Biochemist: How does a small protein grip a surface that mixes exposed strand backbone, greasy side chains and charged helices? The target is an antibiotic biosynthesis monooxygenase from Peptostreptococcus, and the design is a 69-residue minibinder.

Target sequence: MLTVFVRVKVKPNFEDDYVAAAKALVKSSRKELENITYDFCRIDGSDHEYCFVERWESYSSLEKHQASQHYIDAKAVFEELVEDIQTTIGEMI

Starting binder: QNYFSNFTFRQKDDVIRRLERQAAAARQDGDTARAAEIEEIVRLLKAARNEREFQEVMRGTRAAWYLAF

Co-folded model of the target and the binder:
Amino acid sequence: MLTVFVRVKVKPNFEDDYVAAAKALVKSSRKELENITYDFCRIDGSDHEYCFVERWESYSSLEKHQASQHYIDAKAVFEELVEDIQTTIGEMI
Amino acid sequence: QNYFSNFTFRQKDDVIRRLERQAAAARQDGDTARAAEIEEIVRLLKAARNEREFQEVMRGTRAAWYLAF
């Protein structure tokens, strides 16, 4: 079981576009059979920072997710909206 | 634009496998420029022999971007 934490800083004035695309990604990702959780959050105290908190059954599950059409579609939108990303991945112990 | 990850050389094979799958999907979609970028990252990662060389590729390319979300 994997936990993925993604912290994102969005370019000023693109927040609404980012949130709309992120919510669509959440909805589609939660339908994947091997997705355990897929949460999108605004970071308290910031107008431009968000995070994803994800849980997947395995690295194979994450591979399938990152090859999916809904992931590819979201990435195409995010590429123009995102200023900074930090990704951390860990195995549950 | 800054893209960071906590991936290490120990995870090289997993990182390569994920990127190869994305490159294949990009080619299937006809996004040859994106596929070529990812394939070059894979080539560089396959040549990395240690932690230092691996991190040079991760910092010098958009690898962390392709591994996010």

Structural biologist: It has to bury nonpolar surface while finding partners for the polar groups it takes out of water. Each step compares a mutation with the incumbent, the best design so far. All structures and binding effects here are computed predictions, not experimental measurements.

Biochemist: Is the W65V variant worth synthesizing if my goal is tighter binding?

Structural biologist: No, it is predicted to bind worse. Trp65, in the binder's fourth helix, lies against the target's Lys75, Phe78, Glu79 and Ile85, and its backbone hydrogen-bonds to Lys75. Valine is probably too small to cover that patch, though the variant has no reliable pose to inspect.

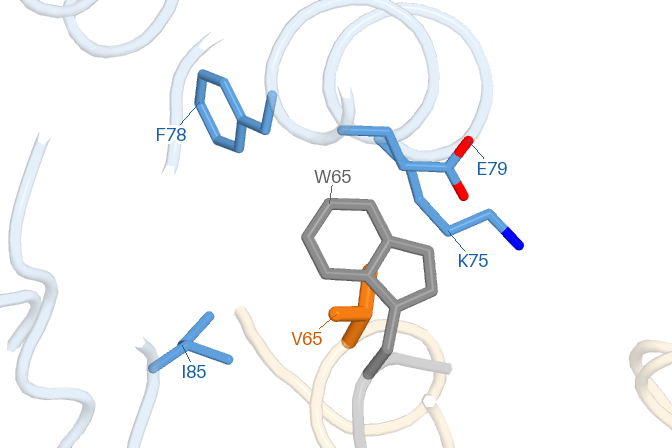
W65V, with the old side chain gray, the new one orange, and target Lys75, Phe78, Glu79 and Ile85 blue. Each close-up shows one of several predicted models, with close polar atoms joined by dashes; the description keeps to bonds found in a majority of the models.

Biochemist: Can L67A, in the same helix, be regarded as beneficial for engaging the target?

Structural biologist: No, it is modelled as detrimental. Binder Leu67 contacts target Gln66 through a backbone hydrogen bond, which alanine could also make. The variant's placement is uncertain, so I can only infer that leucine helps hold this helix in position.

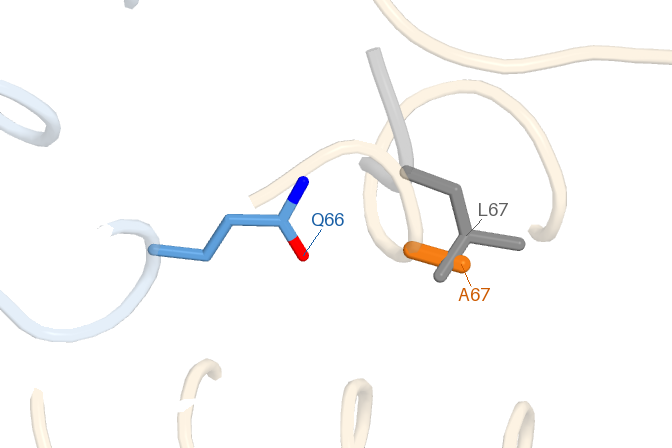
L67A laid onto the earlier design's pose, beside target Gln66.

Biochemist: Does R34E weaken binding?

Structural biologist: Yes, in the prediction it does. Arg34, in the binder's second helix, has no steady target contact, and the variant gives no trustworthy pose. Target Glu79 is nearby, so reversing the charge may introduce repulsion.

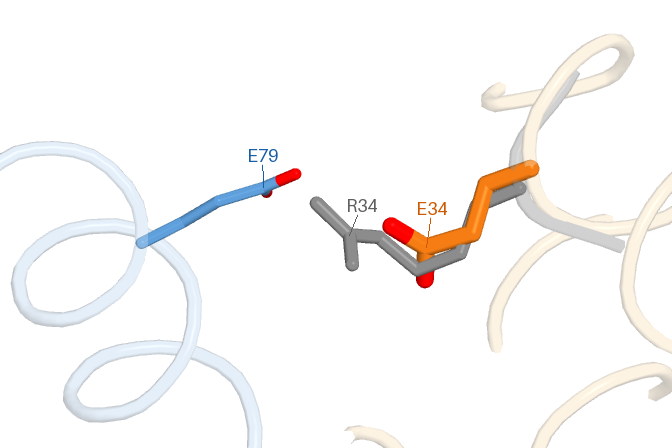
R34E and target Glu79.

Biochemist: If we make F4S, do we lose affinity?

Structural biologist: No, we gain predicted affinity, and this becomes the incumbent. Either residue pairs the binder's strand with target Ile85 and Thr87 through backbone hydrogen bonds. The ring's contact with target Gln86 disappears, as does that of binder Ala68 with Ile85. Those losses don't explain a gain; perhaps a smaller, polar side chain lets the strand settle more comfortably.

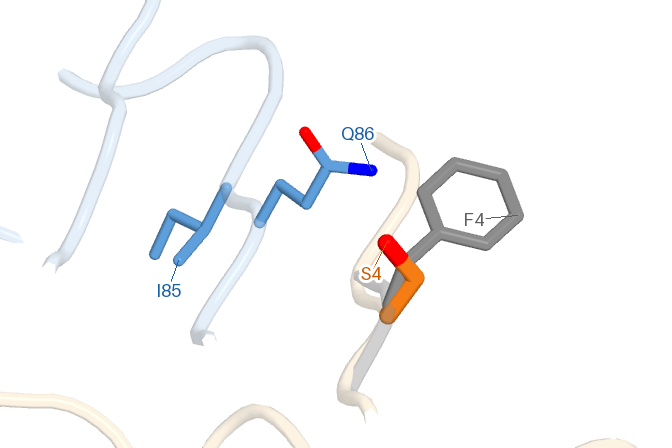
F4S beside target Ile85 and Gln86.

Biochemist: Does I38L sacrifice binding strength?

Structural biologist: No, computed strength is preserved, but without a gain the incumbent stays. This position in the binder's second helix makes no lasting target contact with either of these similar hydrophobic residues.

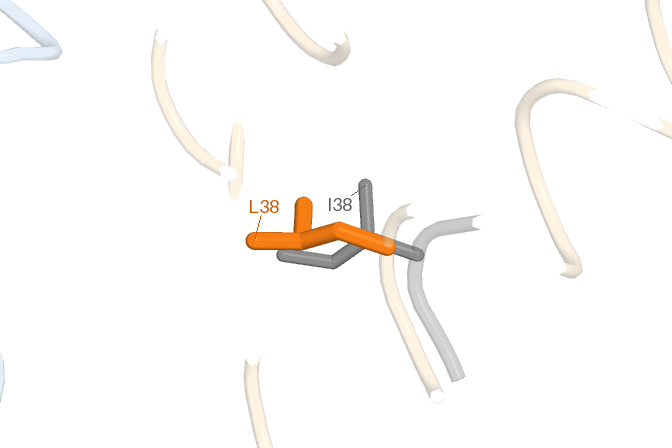
I38L, with no target residue close enough to draw.

Biochemist: Would F69K be worth making for tighter binding?

Structural biologist: No, it is expected to bind far worse. The binder's terminal Phe69 nestles among target Val6, Val8, Phe52, Lys75, Phe78 and Ile85, while its backbone hydrogen-bonds to Tyr38 and His65. The lysine variant cannot be placed with confidence, but burying a charge in that largely nonpolar pocket is presumably costly.

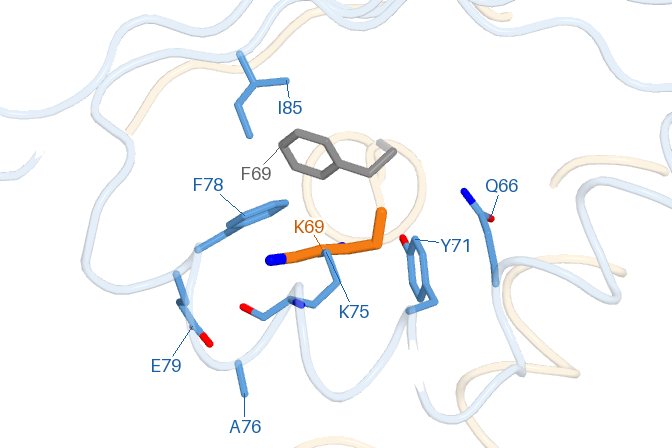
F69K laid onto the earlier design's pose, near target Tyr71, Lys75, Phe78 and Ile85.

Biochemist: Is R18K beneficial for engagement?

Structural biologist: No, the prediction is that it hurts. Arg18, in the binder's first helix, rests on target Leu62 and Glu63 and hydrogen-bonds to Gln66. Lysine keeps the charge, so charge alone seems insufficient. Without a dependable pose, I can't say which contacts suffer.

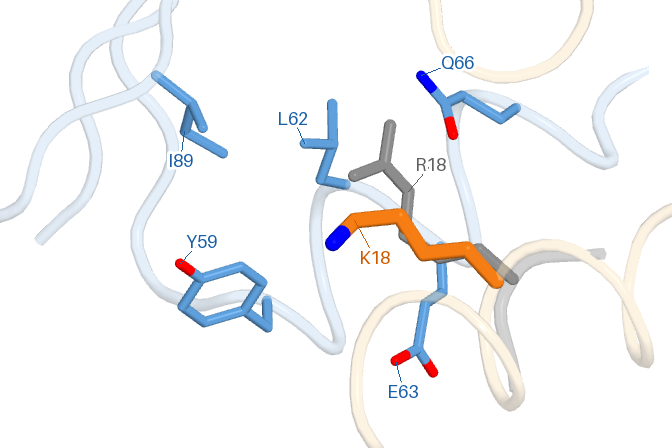
R18K near target Tyr59, Leu62, Glu63 and Gln66.

Biochemist: Does A26R weaken binding?

Structural biologist: No, it greatly strengthens predicted binding and joins F4S in the incumbent. Ala26, in the binder's first helix, has no steady partner, whereas arginine reaches target Ile72. Binder Ala25 also meets target Ala67, and binder Asp29 hydrogen-bonds to target Gln69, though it nears the like-charged Asp73. Binder Gln1, Gln22 and Phe69 lose contacts with target Glu79, Gln66 and Lys75, respectively. I infer that the long side chain helps seat this end of the helix through packing, since it forms no salt bridge with the target.

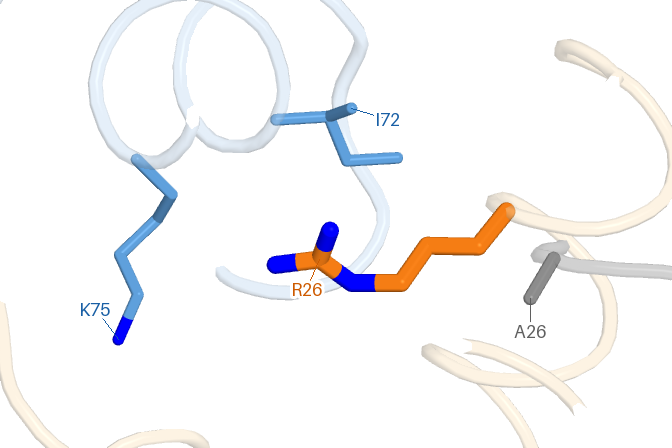
A26R with target Ile72 and Lys75.

Biochemist: If we make S4D, does affinity fall?

Structural biologist: No, modelled affinity is kept, and Ser4 stays in the incumbent. Aspartate retains the backbone pairing with target Ile85 and Thr87, which seems to be what matters here. Binder Trp65 trades target Ile85 for Val82, and binder Ala68, back against Ile85 in the incumbent, loses that contact, with no apparent net effect.

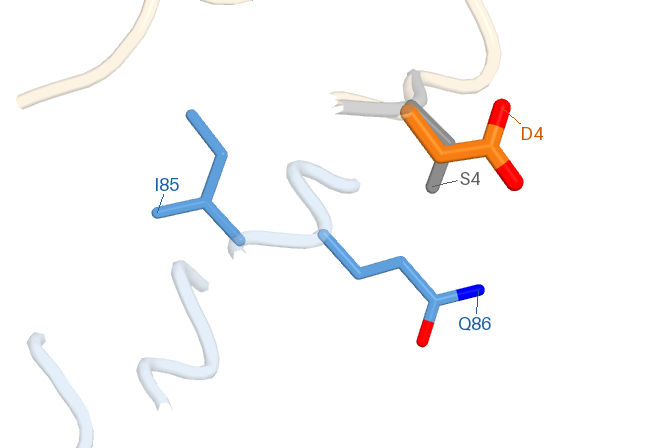
S4D beside target Ile85 and Gln86.

Biochemist: Does W65F give up binding strength?

Structural biologist: Yes, predicted strength drops, so tryptophan stays. Phenylalanine keeps the contacts with target Lys75, Glu79 and Ile85 but misses Phe78. Binder Ala68 and Phe69 pick up contacts with Lys75, while Ala68 leaves Ile85. The broader indole apparently spans this patch better than a single ring.

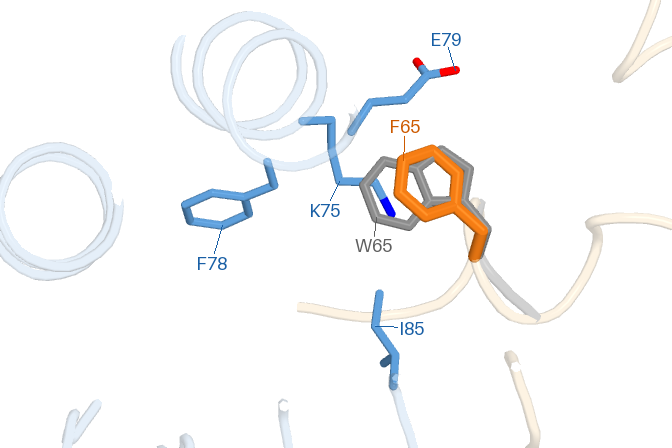
W65F against target Lys75, Phe78, Glu79 and Ile85.

Biochemist: Is R18I worth synthesizing if I want a tighter binder?

Structural biologist: Yes, likely so: it is predicted to bind better and becomes the incumbent. Isoleucine still touches target Leu62 and Glu63, and packs against Gln66 where arginine made a hydrogen bond. Binder Phe7 gains target Tyr59, and binder Gln22 bonds to Gln66's backbone, although binder Gln11 loses its hydrogen bond to Tyr59 and binder Arg17 its salt bridge to Glu63. A compact hydrophobe may fit these side chains' carbon portions better than flexible arginine or lysine.

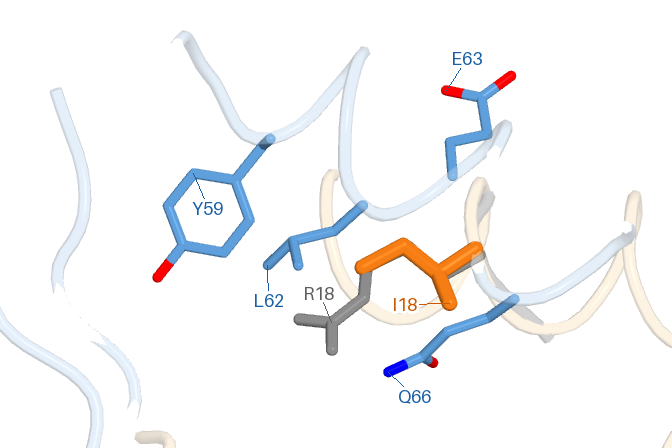
R18I among target Tyr59, Leu62, Glu63 and Gln66.

Biochemist: Can F7D be counted as helping engagement?

Structural biologist: No, it is computed to be severely detrimental. Phe7, in the loop after the binder's strand, leans on target Tyr59 and Ile89. Aspartate loses that packing and sits near target Glu91, probably adding repulsion. The backbone pairing of binder Asn2 with target Glu83 also breaks, and new contacts along the helices evidently don't compensate.

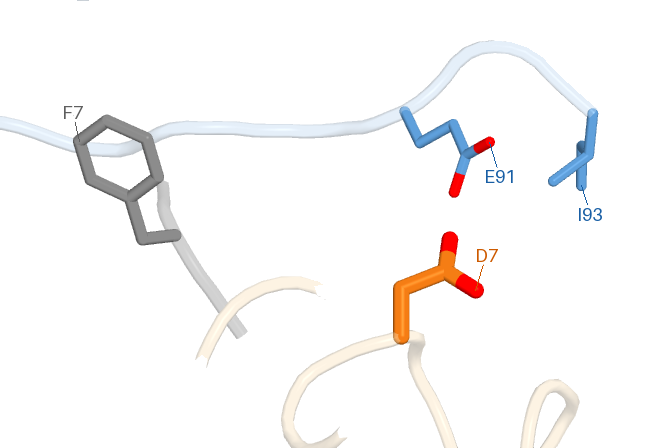
F7D, with the old binder laid onto the new pose, near target Glu91 and Ile93.

Biochemist: Does F69H weaken binding?

Structural biologist: Yes, predicted binding is far weaker. Histidine keeps target Val6 but leaves Val8, Phe52, Phe78 and Ile85, hydrogen-bonding instead to Glu54, His65 and Gln66. Such bonds must first displace water, so they probably cannot repay the lost hydrophobic burial.

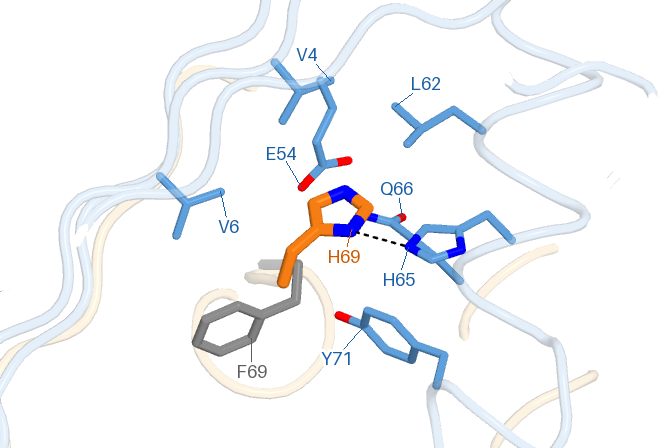
F69H among target Val6, Glu54, His65, Gln66 and Tyr71.

Biochemist: With S4T, do we lose affinity?

Structural biologist: No, expected affinity is about the same, and serine remains. Threonine preserves the backbone bonds to target Ile85 and Thr87. Binder Asn2 loses a hydrogen bond to target Asp84 at no evident cost.

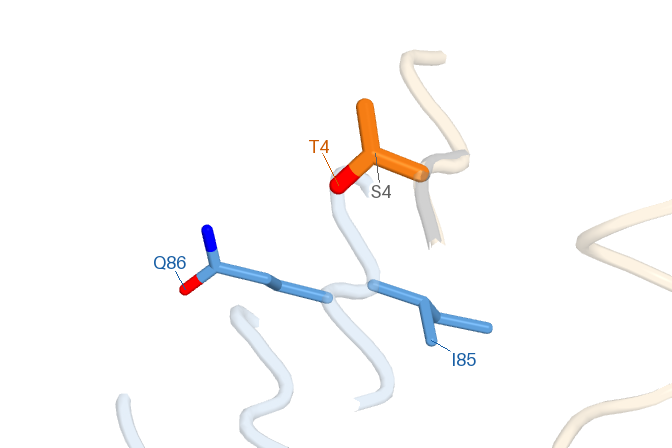
S4T beside target Ile85 and Gln86.

Biochemist: Does W65S sacrifice binding strength?

Structural biologist: Yes, the predicted loss is large. No convincing pose emerges, but small, polar serine presumably leaves bare the target surface that tryptophan covers around Phe78 and Ile85.

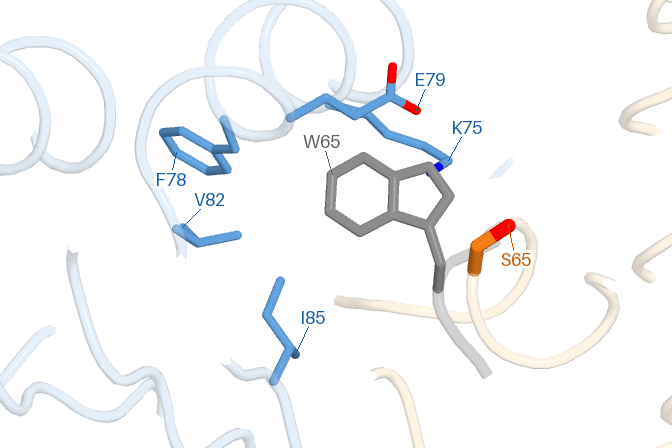
W65S with target Lys75, Phe78, Glu79, Val82 and Ile85.

Biochemist: Is I18L worth making for tighter binding?

Structural biologist: Probably not; modelled binding looks unchanged, so isoleucine stays. Leucine keeps target Leu62 and Glu63 and exchanges Gln66 for Tyr59, while the salt bridge to Glu63 passes from binder Arg21 to Arg17. Either branched hydrophobe seems to suit this surface.

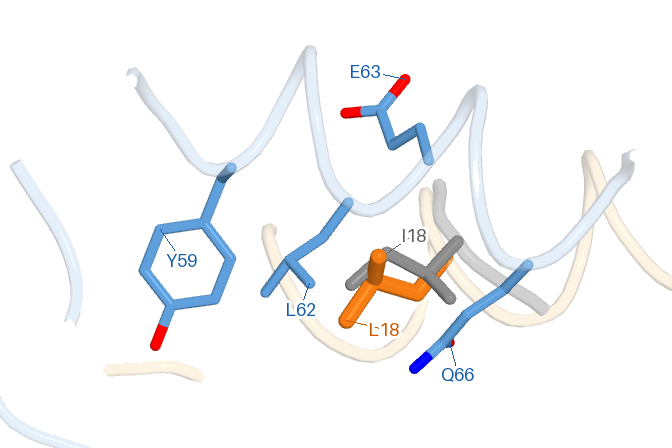
I18L among target Tyr59, Leu62, Glu63 and Gln66.

Biochemist: Which design comes out best overall?

Structural biologist: The F4S/R18I/A26R variant, which is predicted to bind far better than the start and has a confidently modelled interface.

Final binder: QNYSSNFTFRQKDDVIRILERQAAARRQDGDTARAAEIEEIVRLLKAARNEREFQEVMRGTRAAWYLAF

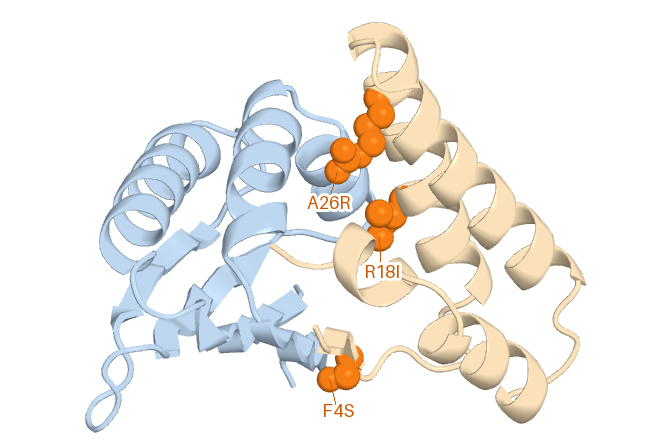
The final complex, with the target pale blue, the binder pale orange and the F4S/R18I/A26R side chains as orange spheres.

Biochemist: So what does this target want from a binder?

Structural biologist: The predictions favor aromatic anchors on the binder: Phe69 in the nonpolar pocket, Trp65 across target Phe78 and Ile85, and Phe7 against target Tyr59 and Ile89. They also favor backbone pairing along the target's strand, with serine, threonine or aspartate serving comparably at binder position 4. The binder's first helix does best with a branched hydrophobe at 18 and arginine at 26, long enough to reach target Ile72. Binder Leu67 is worth keeping, as is Arg34, which forms a salt bridge with target Glu79 in the final model.

The predictions argue against shrinking the tryptophan, putting polar or charged residues in place of the aromatic anchors, and placing acids at binder positions 7 and 34, near target glutamates.